The target is the bacterial Immunity protein 45 domain-containing protein.

Target sequence: MTWVKIKDYRRATLNAGTVFRFPAQVPFESIVDWMLMEDSISDSGFSLFCVSGYHSGQVELRLPAEAKTETNRSIMTRWVCENWQQWIYTHAKVSDVWIREGYSAPEVLPDKNALEN

Starting minibinder: SIKALIRFLEAKLKDLINTQHYYSELAKNTGDELEFAIFVAEADSAFRGQVTTKDELTAARRLLREVEALENQ

Predicted complex (target, then binder):
């Protein structure tokens, strides 16, 4: 579980499952997580949806075509950095945005108690 | 015009961002449970409006690009 500041993220592209963590205002909790997901409705084919707290599962932003790479199904890291405050979330500075690559499920289920919960 | 629509939507977006911030501050400063719930709901409504307005901006900007491309043929 490696969080890095988005300004320090080395890959030029972001894939579905990428999570952005940043400070937020009401109606969100003080820290919010939005996940990049494929979304055929969006011009870029991608949206951000909330994966934390009370807003979990709500689409928060549909990304425009300018955000998409021309050759791959992915989002340009530079576009996100350059447009964070103007387009994605005005109330958080891009310098306060942390990113991680998406969660990977383990190769096996939890031990004998997983199905009981 | 398309450019005038874009300017209107940009102003609307700015207003909604400010409205969310206004109610966020009110929610943080109230000790009353009913007031808190109302202010959270108002902030949420303003944020949902931002989502819609950004979608409208995306569509308007796409249309402007298409019109400008036709003018350059």

All structures here are modeled, and every verdict on binding is a prediction drawn from them, not a measurement.

## Step 1: His21Gln

Binder His21, in helix 1, hydrogen bonds to target Gln25 and rests against both it and His91. With glutamine here, the predicted effect is neutral. Gln21 hydrogen bonds to both target residues but packs only against His91, apparently an even trade. The starting design remains the running best.

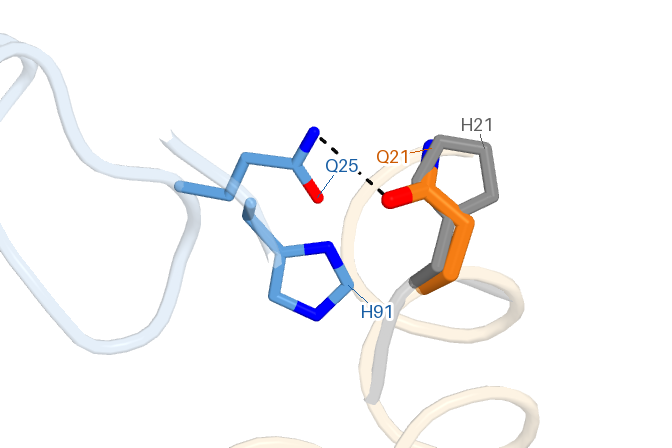
His21Gln beside target Gln25 and His91, with the old side chain gray, the new one orange and target residues blue. Throughout, dashed lines are the polar contacts of just the one model drawn; a bond that most other predictions lack is treated as absent in the text.

## Step 2: Phe47Asn, Arg65Ile

In helix 2, binder Phe47 lies against target Pro27, Phe28, Trp34, Glu60 and Tyr89, while Arg65 forms a salt bridge with target Glu66. The pair of mutations has a negative predicted effect and is dropped. Asn47 reaches only Pro27 and Phe28, Ile65 finds no lasting partner, and binder Ala27 leaves target Val26. A polar amide in a largely aromatic patch could be responsible, as could the lost charge pair.

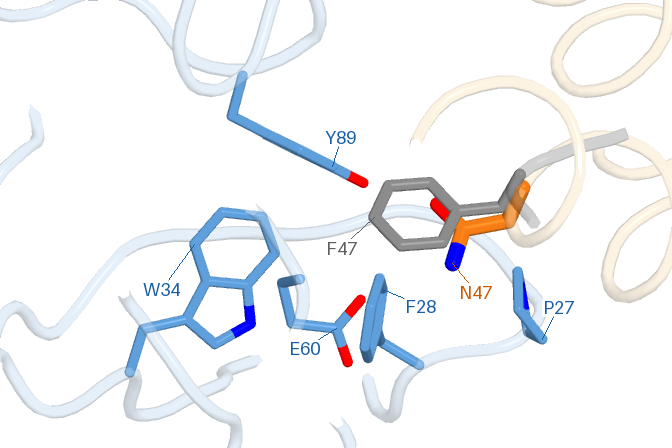
Phe47Asn with target Pro27, Phe28, Trp34, Glu60 and Tyr89.

## Step 3: Asp44Asn

Binder Asp44, in helix 2, touches target Pro27. Replacing its acid with an amide leaves the prediction about level, and the running best stands. Asn44 makes the same contact, suggesting that charge matters little at this side-chain length.

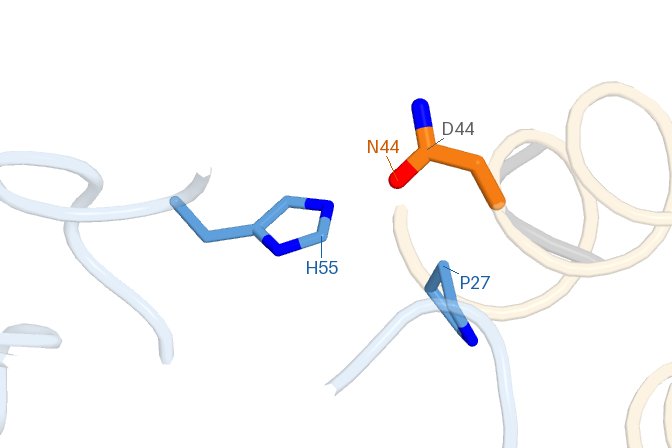
Asp44Asn near target Pro27 and His55.

## Step 4: Arg48His, Asp55Phe, Arg62His

These mutations replace charged residues along helix 2. Binder Arg48 hydrogen bonds to target Gln58 and the Val59 backbone and pairs with Glu60. Salt bridges also join binder Asp55 to target Arg62, and binder Arg62 to target Asp43.

The predicted effect is strongly negative, and none is kept. The variant cannot be placed reliably on the target, so its contacts are unknown. Removing several complementary charges is a plausible cause, though no single mutation can be blamed.

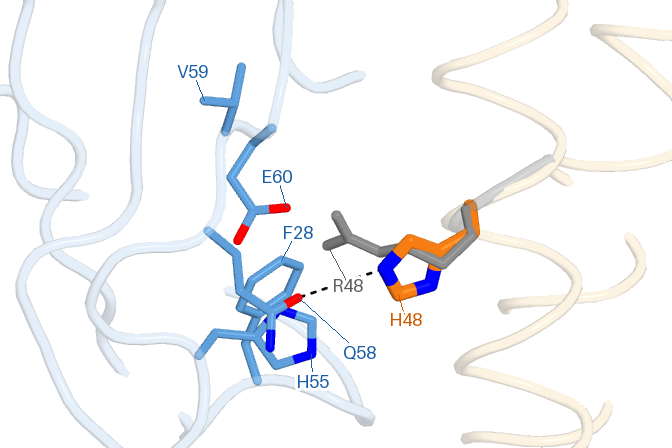
Arg48His with target Phe28, His55, Gln58, Val59 and Glu60.

## Step 5: Ser24Ala, Asp44Glu

Binder Ser24, in helix 1, sits against target Gln25 and Val26 and hydrogen bonds to the Val26 backbone. Binder Asp44 touches target Pro27. Together the mutations have a positive predicted effect, and both enter the running best.

Ala24 gives up the hydrogen bond but keeps the packing. Glu44, longer by a methylene, still meets Pro27 and now hydrogen bonds to target His55. That reach may help, and both new residues generally favor helices more than the old ones, but their contributions are not separated here.

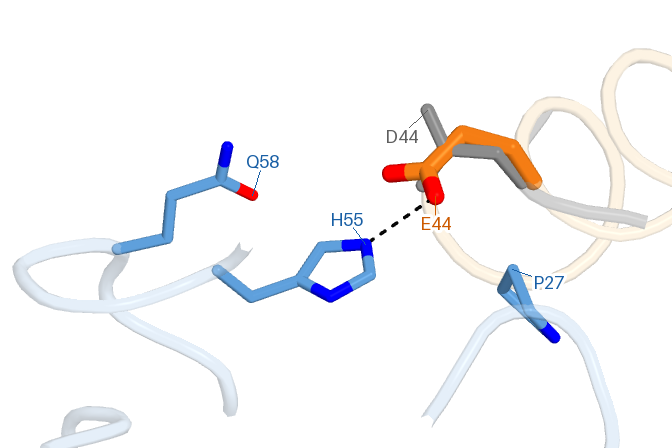
Asp44Glu near target Pro27, His55 and Gln58.

## Step 6: Ile17Leu, Ala24Val

In helix 1, binder Ile17 contacts target Thr90 and His91, and Ala24 lies against target Gln25 and Val26. A large negative effect is predicted, so Ile17 and Ala24 stay. No trustworthy bound structure emerges. Branched valine may crowd a spot that accepts serine and alanine, or leucine may fit the target loop less well than isoleucine.

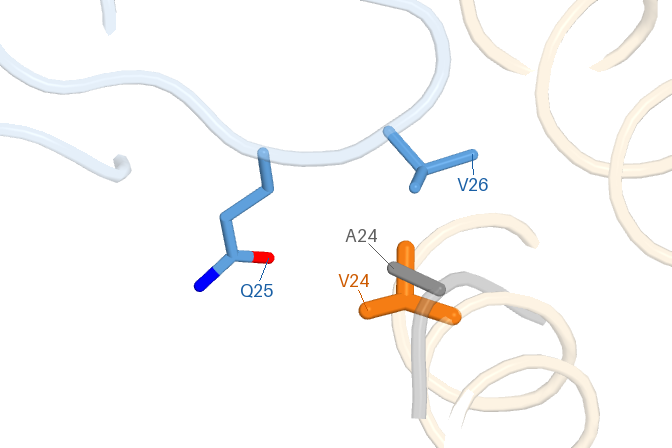
Ala24Val beside target Gln25 and Val26.

## Step 7: Thr58Phe

Binder Thr58, in helix 2, touches target Asp43 and Pro64. For phenylalanine the predicted effect is negative, and the running best keeps threonine.

Phe58 leaves both partners for target Trp87, and distant contacts shift. Binder Gln20, His21 and Phe47 lose packing against target Pro27, His91 and Glu60, respectively. Meanwhile, binder Gln20 gains a hydrogen bond to His91, Arg48 gains one to the Glu60 backbone, and Val40 meets Pro27. In this sequence, the ring seems to be accommodated by repositioning the binder at a net cost.

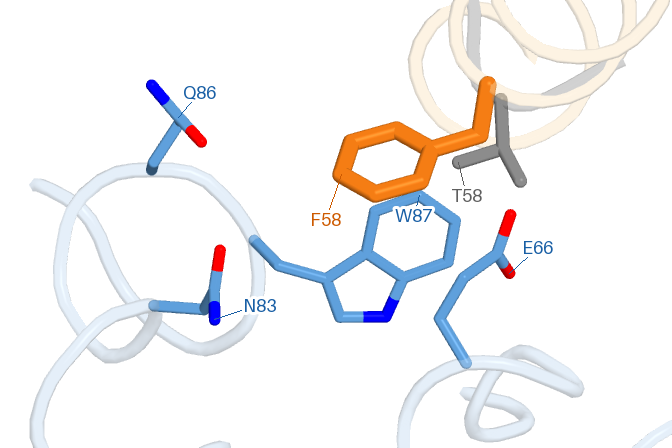
Thr58Phe, with the old binder laid onto the new pose, near target Glu66, Asn83, Gln86 and Trp87.

## Step 8: Gln20Glu

Binder Gln20, in helix 1, hydrogen bonds to the backbone of target Val26 and rests on Pro27. The predicted effect of glutamate is positive, making this the running best.

Glu20 keeps Pro27 and trades the backbone bond for one to target His91, while binder Ile17 and His21 stop packing against that histidine. A carboxylate cannot donate a hydrogen bond but readily accepts one from histidine, which may explain the gain.

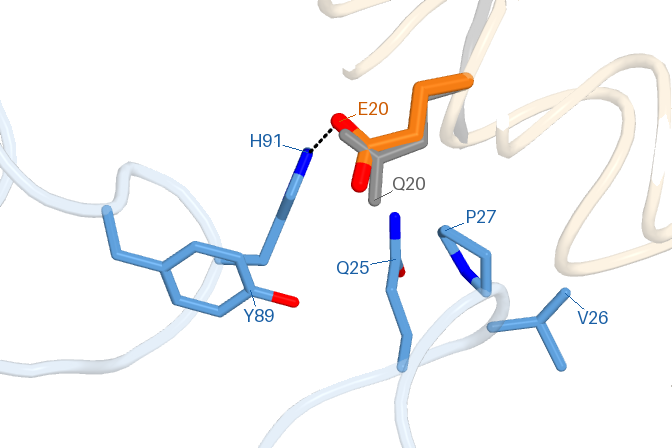
Gln20Glu with target Gln25, Val26, Pro27, Tyr89 and His91.

## Step 9: Thr58Phe

The mutation from step 7 returns, now alongside Glu20. Binder Thr58 again starts against target Asp43 and Pro64. This time the predicted effect is positive, and Phe58 is carried forward.

The ring settles among target Leu61, Pro64 and Trp87, a nonpolar surface suited to an aromatic side chain. Binder Arg61 also reaches Trp87, although binder Arg62 loses its packing against target Asp43. Only position 20 differs from step 7, so Glu20 may favor a placement in which the ring fits.

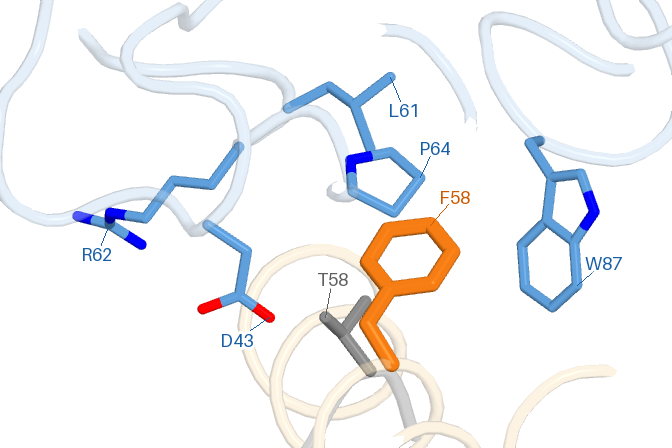
Thr58Phe with target Asp43, Leu61, Arg62, Pro64 and Trp87.

## Step 10: Glu44Asp

Binder Glu44 touches target Pro27 and hydrogen bonds to His55. Shortening it has essentially no predicted effect, and glutamate stays. Asp44 keeps Pro27 but loses His55. That bond therefore seems dispensable here, hinting that Ser24Ala mattered more in step 5, though the surrounding sequence has since changed.

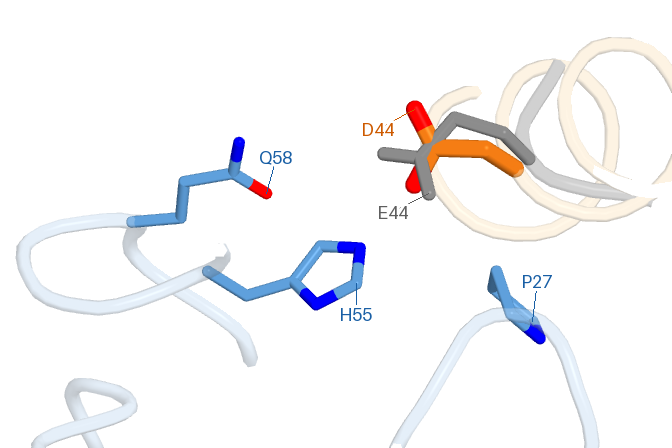
Glu44Asp near target Pro27, His55 and Gln58.

## Step 11: Lys3Arg

Binder Lys3, early in helix 1, has no persistent contact with the target. The predicted effect is neutral, and the mutation is not retained. Arg3 finds no partner either, as expected of a like-charged swap away from the interface.

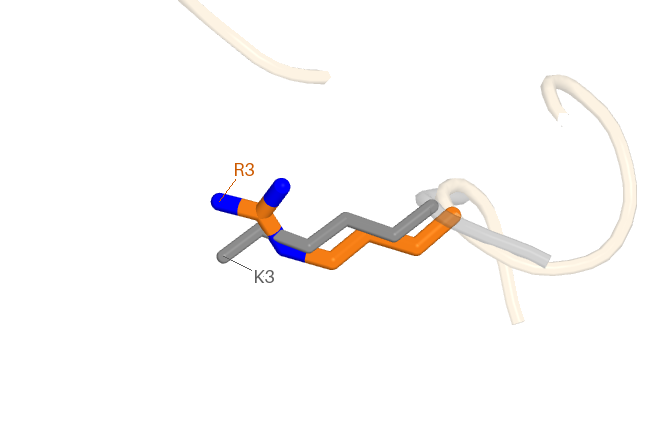
Lys3Arg, with no target residue near enough to draw.

## Step 12: Lys54Glu, Phe58Tyr

Binder Lys54, in helix 2, lies along target Leu61 and Trp87 and hydrogen bonds to the Trp87 backbone. Binder Phe58 contacts the same residues and target Pro64. The predicted effect is sharply negative, leaving the running best unchanged.

The modeled placement is too uncertain to give contacts. Glutamate cannot replace lysine as a donor to a backbone carbonyl, and tyrosine may push a hydroxyl into a nonpolar site. Either could account for the loss.

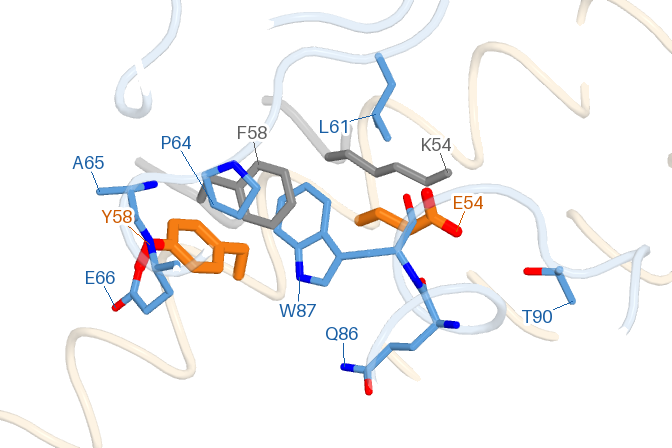
Phe58Tyr and Lys54Glu with target residues including Leu61, Pro64, Glu66 and Trp87.

## Step 13: Glu20Gln, Phe47Ile, Leu57Val

Binder Glu20 touches target Pro27 and hydrogen bonds to His91. In helix 2, Phe47 now lies against target Phe28, Trp34 and Tyr89, and Leu57 against target Trp87. A positive effect is predicted, and all three mutations join the running best.

Gln20, able to both donate and accept, bonds to target His91 and the Val26 backbone. Ile47 covers target Pro27 and Phe28, and Val57 keeps Trp87. Binder Leu13 also meets Trp87, while His91 gains a backbone hydrogen bond from binder Ile17 and packing from His21.

Smaller nonpolar side chains may let helix 1 settle closer, but no mutation is isolated. Ile47 has the partners Asn47 had in step 2, so leaving Trp34 and Tyr89 need not be costly in itself.

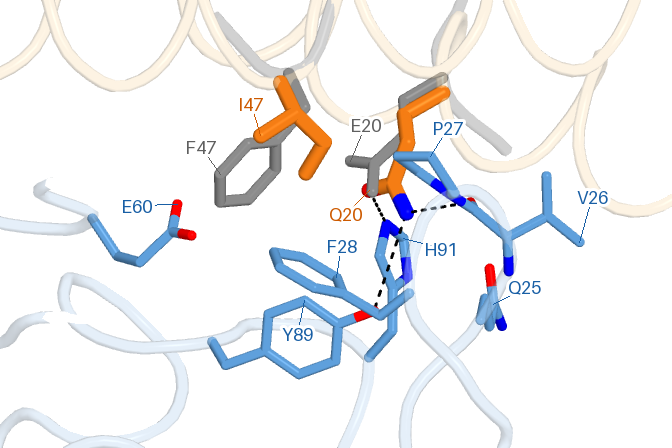
Glu20Gln and Phe47Ile with target residues including Val26, Pro27, Phe28 and His91.

## Step 14: Leu13Gly, Lys54Arg

Binder Leu13, in helix 1, touches target Trp87, while Lys54 lies against target Leu61 and Trp87 and bonds to the latter's backbone. The combined predicted effect is negative by a wide margin, and both mutations are discarded.

There is no dependable complex to inspect. Glycine removes a nonpolar side chain and tends to weaken helices, and arginine's broader tip may not fit where lysine does. As in step 12, position 54 changes with a companion, so its own role remains uncertain.

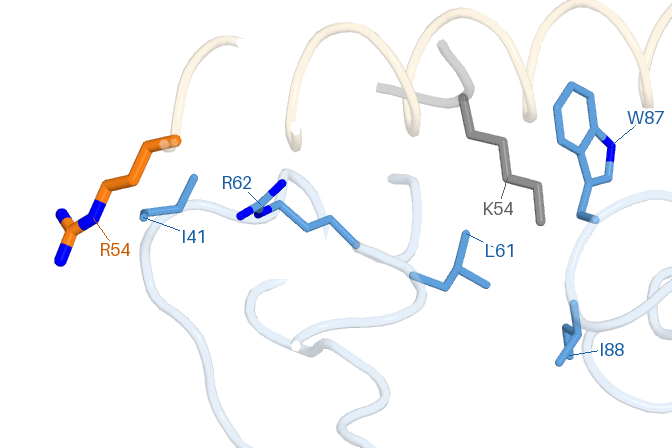
Lys54Arg, laid onto the earlier design's pose, with target Ile41, Leu61, Arg62, Trp87 and Ile88.

## Step 15: Lys28Glu

Binder Lys28, in helix 1, has no stable partner on the target. Reversing its charge is predicted to be neutral, so lysine remains. Glu28 only grazes target Val26, binder Ala24 regains target Gln25, and binder Ala43 loses target Pro27. These small shifts appear to cancel.

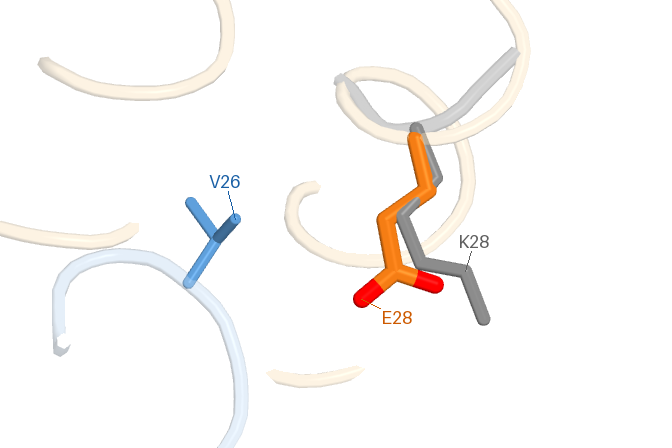
Lys28Glu near target Val26.

## Step 16: Tyr22Lys

Binder Tyr22, also in helix 1, makes no sustained target contact. The prediction hardly moves with lysine, and the running best holds. Lys22 likewise stays clear of the target, which probably explains the tolerance.

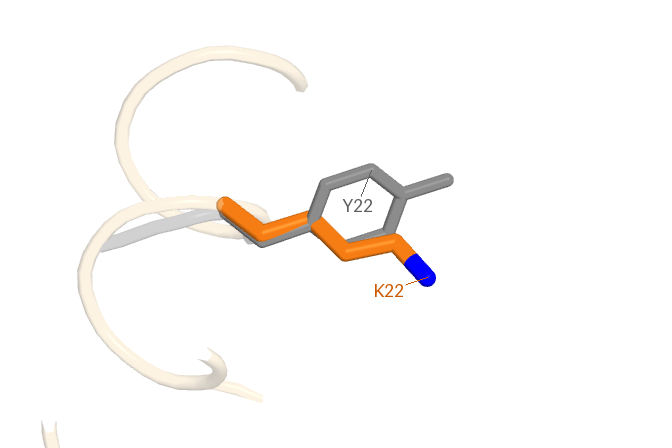
Tyr22Lys, with no target residue close enough to show.

## The resulting design

The overall best is the design from step 13, with predicted binding far better than the starting design's. It carries Ser24Ala, Asp44Glu, Phe47Ile, Leu57Val and Thr58Phe, with position 20 back at glutamine.

Final sequence: SIKALIRFLEAKLKDLINTQHYYAELAKNTGDELEFAIFVAEAESAIRGQVTTKDEVFAARRLLREVEALENQ

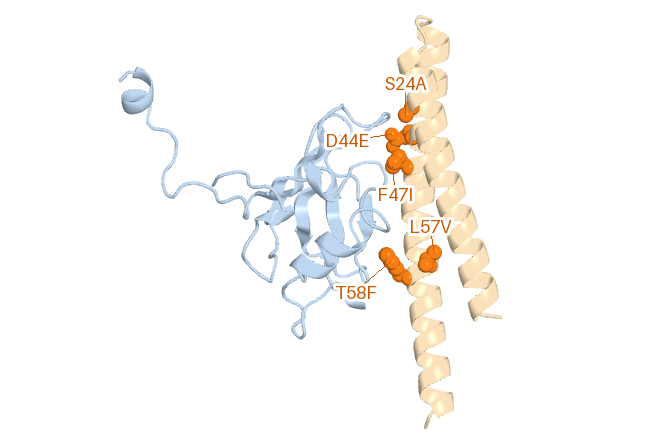
The final complex, with the target pale blue, the binder pale orange and side chains that differ from the start as orange spheres.

## What this target wants

The predictions favor nonpolar cover on two target surfaces. Around target Leu61, Pro64 and Trp87, the binder supplies Phe58, whose benefit depends on the rest of the sequence, supported by Leu13, Val57 and Arg61. Binder Lys54 adds a long chain and a donor for the Trp87 backbone. Over target Val26, Pro27 and Phe28, the favored binder has a small residue at 24 and a nonpolar one at 47.

Polar contacts complete the fit. Binder Ile17, through its backbone, and Gln20 hydrogen bond to target His91, with Gln20 also reaching Val26. Binder Arg48, Asp55, Arg62 and Arg65 complement target Glu60, Arg62, Asp43 and Glu66, respectively.

The predictions disfavor stripping those charges, making position 47 polar, or pairing Ile17Leu with Ala24Val, Lys54Glu with Phe58Tyr, or Leu13Gly with Lys54Arg. All these warnings rest on combined mutations. The single swaps tried at binder positions 3, 21, 22, 28 and 44 make little predicted difference.